Designing a minibinder against a pentapeptide repeat protein

The target is a pentapeptide repeat-containing protein from a Bdellovibrionales bacterium, or possibly one domain of it. Its sequence is: MKKKSHGNLVFLEDHYSRNDFEDPSDYELYNNYEDIDDFNLYDDDYIVQELDLTGVNLHGANLVKADLSHSNIVAAEMRFSELEGANISCSHVNMSDLYGSNLKNSNLEFIEIRNSDLSYCNLHGANLEGALIVNSDFSCTDLRGANLYKVDATETKFQNAVFDEYSKLPFNKKKAEELGMIFINNDNMDNVS

The starting design is a 63-residue minibinder: MLVKVKNKEEGEEIIKELKKTWTRVSGRMIEKAKEEDEDADEEELKEKYQKVWDELVEEVRSQ

Modelled complex:
């Protein structure tokens, strides 16, 4: 049963198809963009709009450098999304599946993440300063170079997450290793691409 | 308030749609937990995720 892909209907329904498995444009995301564009496209001070990504399927979506700041991401399916350099600061992520997503160098400042799966995410160089993380899974993440300064993490798994001397953790190295995190030593000036 | 609704009818429609997604998401998280830890207590995990769901429903219906 667990080897079946039914738990991942989005995979089998393929993300290139506009089936009933929620292309982001099918529900709130599409409507929100049209509504917002109609009202105040050019007023940045007011347009800090809450994007409603509730229930959206963004499986495998290309969101490189997208602006998802101040967004509500609730019960979203975002496995294997490409979010490198995306801005998700000040957003709420709750009950969502981001398994295996690429968040390298993303801005997650003051993000609130609850009840969500971020395991196997690439968070290399991501900025999570001031994030609140509750009851979530960060196991097997790449946190090398990530900034977790002032992160409040409660009931959150970090097993097999990797970090290095450039990571700014909200706890010391001893606590990190007690949580099952793995220190990666970059003692040489090798070319890390 | 994570999920804002204009009225009860909108609230119930959102609850119905989110239930489908949360069932899939939480189901995958439970299966992953069982694969990673053979001592994982499936019933305890189900109760935990049911509580998360109940809290969302309460938030929506209290508006």
């Amino acid at each position: 049963m667990k080897k079946k892909s039914h738990g991942n209907l989005v995979f089998l329904e393929d993300h290139y198809s506009r089936n009933d498995f929620e292309d982001p444009s099918d529900y709130e995301l599409y409507n929100n963009y049209e509504d917002i564009d109609d009202f105040n496209l050019y007023d940045d001070d007011y347009i800090v709009q809450e994007l409603d990504l509730t229930g959206v399927n963004l499986h495998g979506a290309n969101l490189v450098k997208a602006d998802l700041s101040h967004s509500n991401i609730v019960a979203a399916e975002m496995r294997f999304s490409e979010l490198e350099g995306a801005n998700i600061s000040c957003s709420h992520v709750n009950m969502s599946d981001l398994y295996g997503s690429n968040l390298k160098n993303s801005n997650l400042e003051f993000i609130e993440i609850r009840n969500s799966d971020l395991s196997y995410c690439n968070l290399h160089g991501a900025n999570l300063e001031g994030a609140l993380i509750v009851n979530s899974d960060f196991s097997c993440t790449d946190l090398r170079g990530a900034n977790l300064y002032k992160v409040d993490a409660t009931e959150t798994k970090f097993q097999n997450a990797v970090f290095d001397e450039y990571s700014k953790l909200p706890f010391n190295k001893k606590k990190a290793e007690e949580l099952g995190m793995i220190f990666i030593n970059n003692d040489n000036m090798d070319n890390v691409s | 308030m994570l999920v804002k609704v204009k009225n009860k009818e909108e609230g119930e429609e959102i609850i119905k749609e989110l239930k489908k997604t949360w069932t899939r998401v939480s189901g995958r998280m439970i299966e992953k937990a069982k694969e990673e830890d053979e001592d994982a207590d499936e019933e305890e995990l189900k109760e935990k995720y049911q509580k998360v769901w109940d809290e969302l429903v309460e938030e929506v219906r209290s508006q």

The site spreads across strands and loops. One part is uncharged, with target T54, V74, A75 and M95, and another is acidic, with E77, D97, D117 and D137. The binder meets it with an N-terminal loop and two helices. All effects described here are computed from the interfaces of predicted structures, not measured. Each round makes substitutions in the parent sequence, the best design so far.

Round 1 introduces R24->H, K32->T and K48->Q, and is expected to reduce affinity. In the parent's first helix, R24 and K32 form salt bridges with target E77 and D137, while K48 in the second helix hydrogen bonds to target N135. The variant cannot be placed reliably, but giving up positive charge beside an acidic surface is a plausible cost.

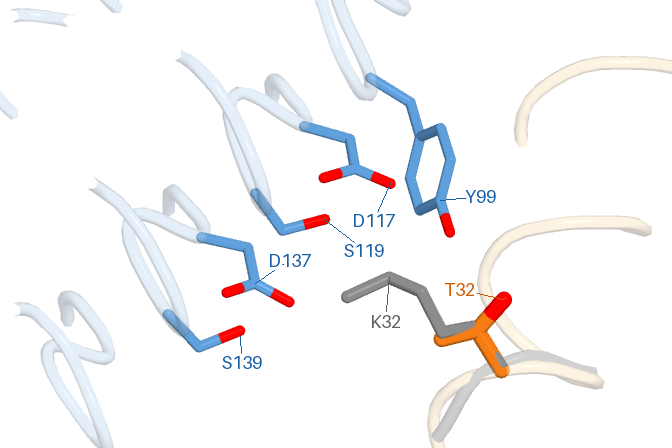
K32->T overlaid on the parent's pose near target D117, S119 and D137, with the old side chain gray, the new one orange and target residues blue. Throughout, dashed lines are the polar contacts of just the one model drawn; only those that persist from model to model count as bonds in the text.

Round 2 tries L18->Q, R24->I and R28->K, with a large predicted reduction in affinity. Binder L18 rests against target T54 and A75, where polar glutamine may fit poorly. Isoleucine cannot keep R24's salt bridge, and lysine may not reproduce R28's pairing with target D97. No dependable pose emerges to test these ideas.

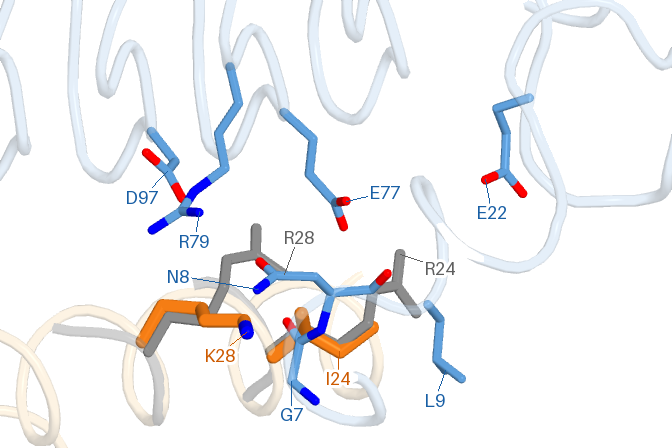
R28->K and R24->I overlaid on the parent's pose, near target E77, R79 and D97.

Round 3 pairs W22->F with K32->R, and expected affinity falls. Binder W22 lies against target M95, and K32 reaches target S119 and D137. Both substitutions are conservative, yet the binding arrangement becomes uncertain. The smaller ring may cover M95 less well.

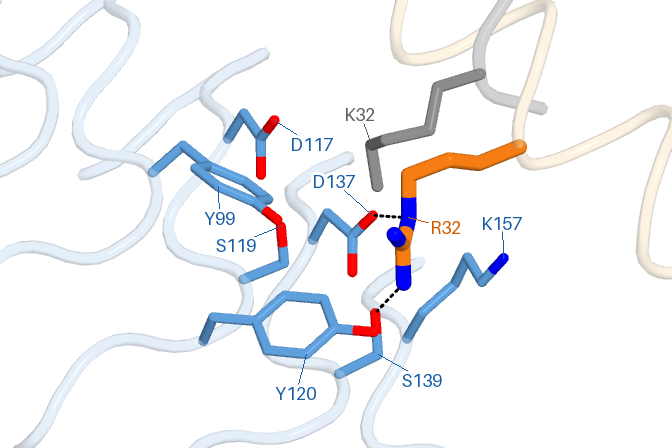
K32->R with target D117, S119 and D137.

In round 4, V25->E and E31->D are expected to reduce affinity sharply. Binder V25 sits against target D97, whereas E31 has no lasting contact. The new contacts are unresolved, but a glutamate at position 25 would probably repel that aspartate. The starting design remains the parent sequence.

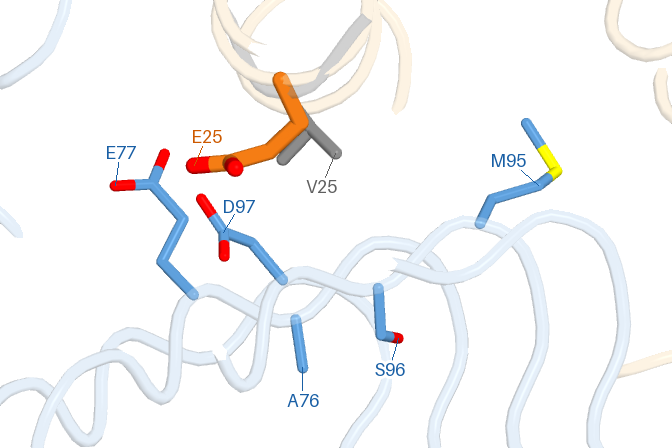
V25->E overlaid on the parent's pose, near target E77, M95 and D97.

Round 5 makes M1->Y and K34->I, which together are expected to enhance affinity. Binder M1 has no steady partner, and the tyrosine replacing it only grazes target N72. Position 34, in the first helix, makes no consistent contact before or after. The contacts do not explain the gain, but both substitutions enter the parent sequence.

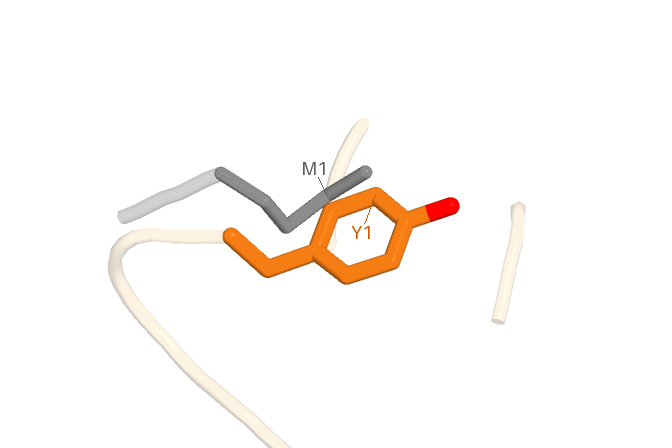
M1->Y, with no target residue close enough to draw.

Round 6 brings R24->E and R28->F, and predicted affinity drops steeply. In this parent, both arginines pair with target E77, and R28 also pairs with D97. The variant has no trustworthy pose. Reversing one charge and removing the other likely sacrifices that attraction, even though it would end R28's like-charge encounter with target R79.

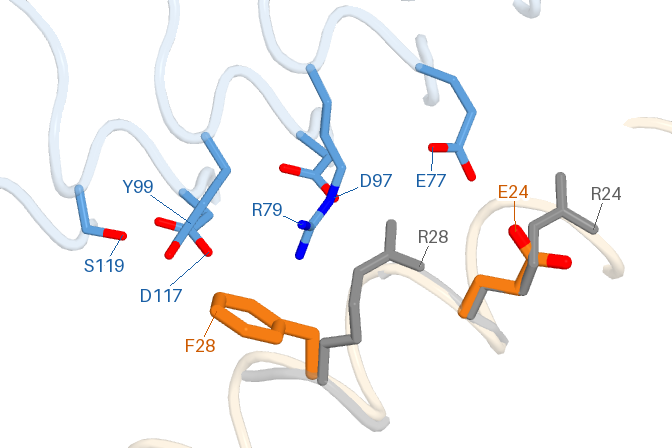
R28->F and R24->E overlaid on the parent's pose, near target E77, R79 and D97.

Round 7 combines L2->N with K32->R and is expected to enhance affinity. Binder N2 keeps the backbone hydrogen bond to target N72 but gives up leucine's contact with H92. R32 retains lysine's bonds to target S119 and D137 and now lies against D137, while the salt bridge to D117 goes.

The pose also shifts. Binder Y1 settles onto target N94 and M95, T21 hydrogen bonds to the backbone of target A75, and M29 leaves target S116. Neither substitution can take sole credit, and both are carried forward. Since K32->R also appears in round 3, W22->F becomes the likelier cause of that loss, although the parents differ.

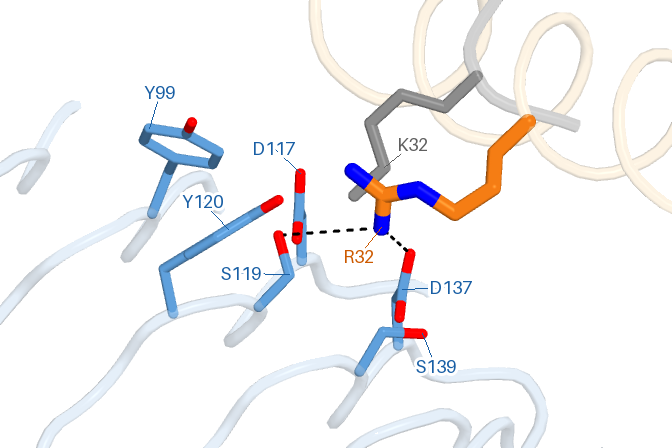
K32->R with target S119, D137 and S139.

Round 8 tests W22->L and R32->Y, and the expected result is much lower affinity. The parent's W22 touches target M95 and N115, a surface that leucine may be too small to span. Tyrosine cannot supply R32's charge to target D137. Either could matter, as the modelling finds no convincing placement.

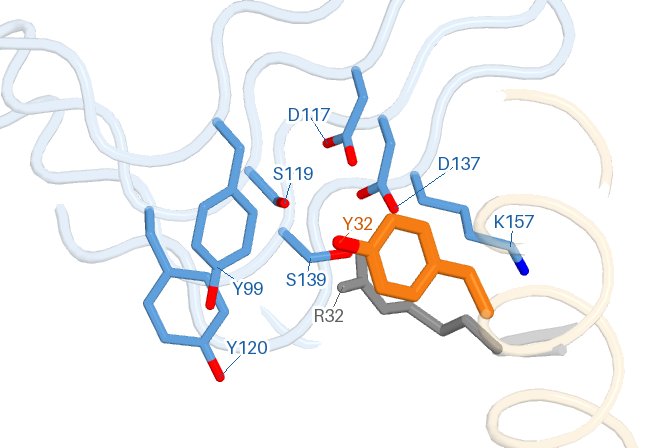
R32->Y overlaid on the parent's pose, near target S119, D137 and S139.

In round 9, Y1->M, I14->L and V25->A are expected to enhance affinity. The restored methionine keeps tyrosine's contacts with target N72, N94 and M95 and adds V74, perhaps because its flexible chain fits this patch. Binder L14 still meets target T54, and A25 still meets D97.

Elsewhere, binder M29, R32 and Y49 gain packing against target S116, S139 and N135 respectively, while T21 loses its hydrogen bond. Alanine may let the helix sit closer, though its effect is not isolated. This variant becomes the parent sequence.

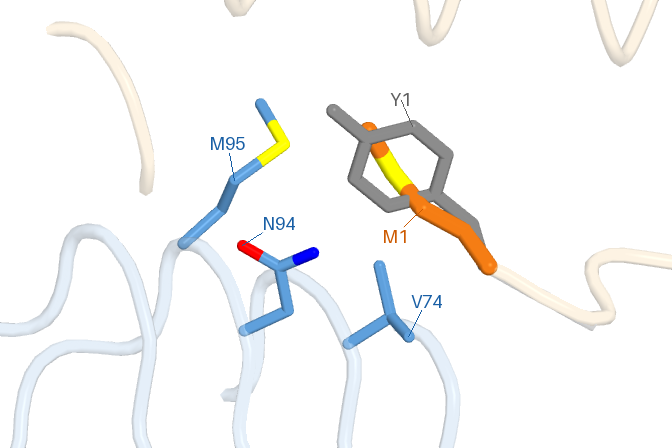
Y1->M with target V74, N94 and M95.

Round 10 applies V3->S and A33->M, which are predicted to reduce affinity greatly. V3 in the binder's loop nestles against target T54 and V74, and A33 in the first helix just brushes target K157. Serine offers less nonpolar surface and methionine might crowd the lysine, but the variant's geometry is unclear.

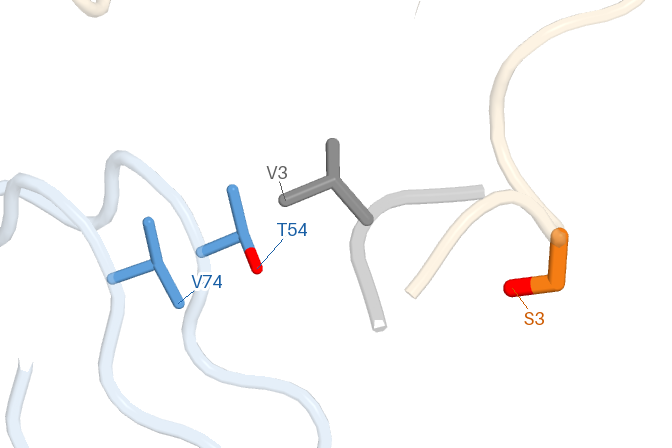
V3->S overlaid on the parent's pose, near target T54 and V74.

With T21->V, R28->K and A33->N in round 11, a large loss of affinity is expected. Binder T21 touches target A75, and A33 is peripheral. R28 now forms salt bridges with target D97 and D117 and leans on Y99. Lysine keeps the charge but lacks arginine's broad, flat tip, which may be needed to span these partners. Without a reliable pose, the blame cannot be assigned.

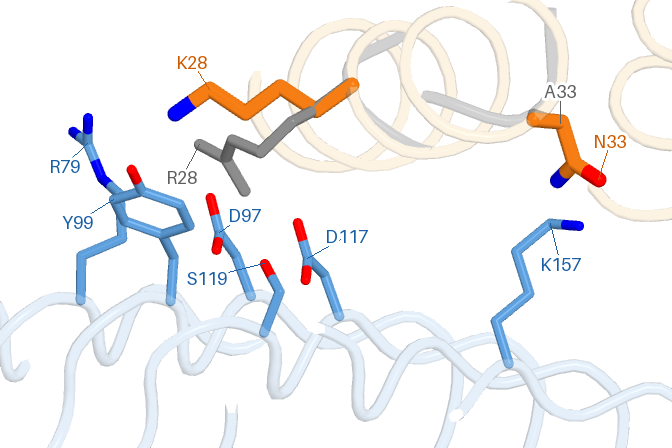
R28->K and A33->N overlaid on the parent's pose, near target D97, Y99, D117 and K157.

Round 12 makes L18->F, R28->L and Y49->H, and modelled affinity falls far below the parent's. Leucine cannot form R28's salt bridges, and phenylalanine may be too bulky against target T54 and A75. In the second helix, histidine may not reach target N135 as Y49 does. The new contacts remain undetermined.

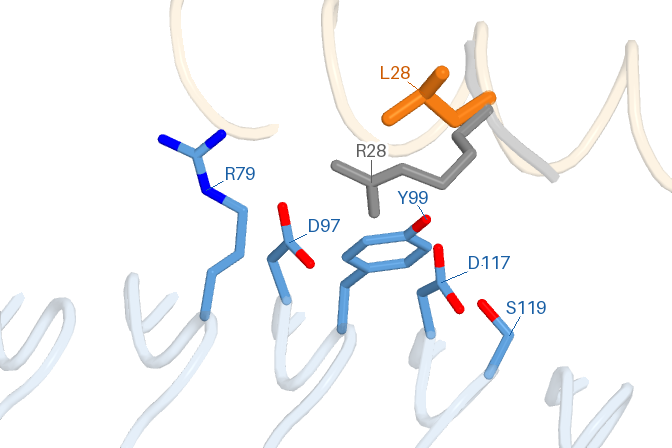
R28->L overlaid on the parent's pose, near target D97, Y99 and D117.

Round 13 tries M29->K and E36->D, and is expected to reduce affinity substantially. Binder M29 lies across target S116, D117 and D137, while E36 touches Q159. Lysine might seem suited to those aspartates, yet no clear pose results. Methionine's packing may matter more than added charge, or the shorter D36 may lose its partner.

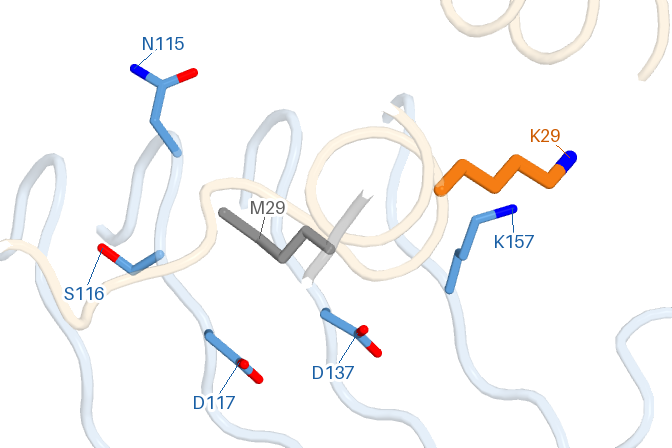
M29->K overlaid on the parent's pose, near target S116, D117 and D137.

Round 14 introduces A25->K and M29->Y, at a heavy predicted cost in affinity. Both binder positions already press against the acidic loops, A25 at target D97 and M29 around D117. Larger side chains could push the helix away, although the variant's placement is too uncertain to show this.

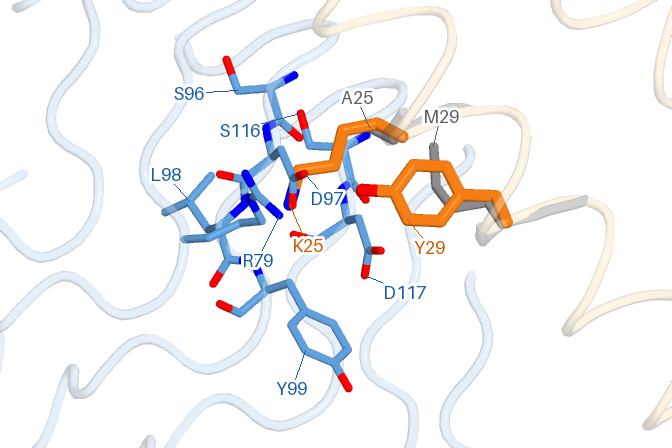
A25->K and M29->Y overlaid on the parent's pose, near target D97, S116 and D117.

In round 15, M29->I, R32->S and W53->F are expected to reduce affinity severely. Branched isoleucine may pack differently from methionine, serine cannot form a salt bridge with target D137, and phenylalanine offers target M95 less surface than W53 in the second helix. With no settled pose, these remain inferences.

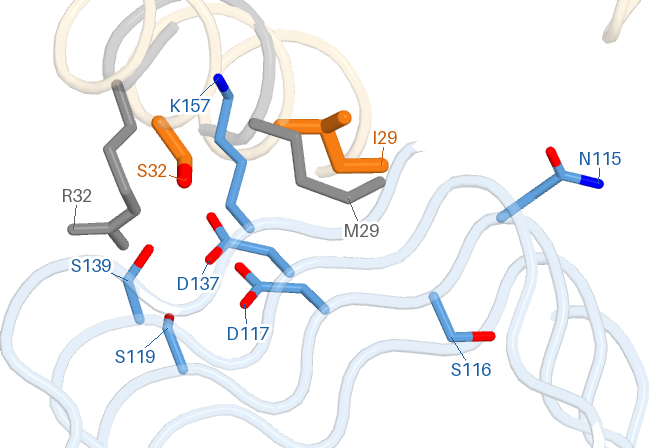
R32->S and M29->I overlaid on the parent's pose, near target D117, S119 and D137.

The best design is the one from round 9, with far higher predicted affinity than the start and a confidently modelled interface. It carries L2->N, I14->L, V25->A, K32->R and K34->I: MNVKVKNKEEGEELIKELKKTWTRASGRMIERAIEEDEDADEEELKEKYQKVWDELVEEVRSQ

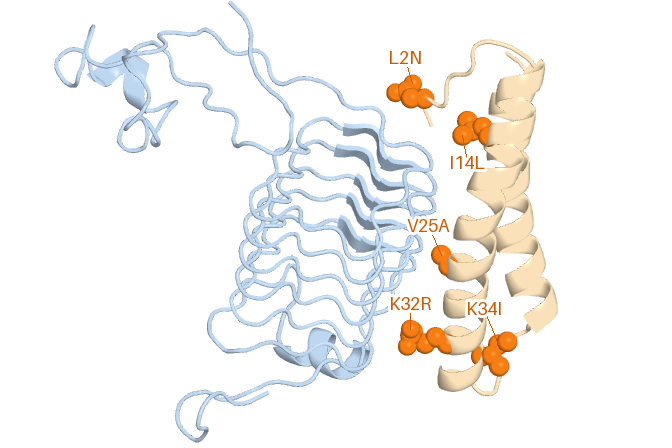
The final complex, with the target pale blue, the binder pale orange and side chains that differ from the start as orange spheres.

The predictions favor a binder that matches both parts of this site. Arginines at binder positions 24, 28 and 32 run along one helix face and pair with target E77, D97, D117 and D137. Nonpolar M1, V3, L14 and L18 cover the patch around target T54, V74 and A75, while W22, V52, W53 and L56 gather around target M95. The loop's backbone hydrogen bonds to target N72, and binder K48 and Y49 supply polar tips for target N135.

They also favor a small, uncharged side chain at binder position 25 and methionine at 29. They disfavor replacing the arginines, shrinking the tryptophans, making positions 3 or 18 polar, and putting charge or bulk at 25 or 29, even positive charge beside an aspartate. Because every round changes several residues, each of these preferences is inferred from combinations.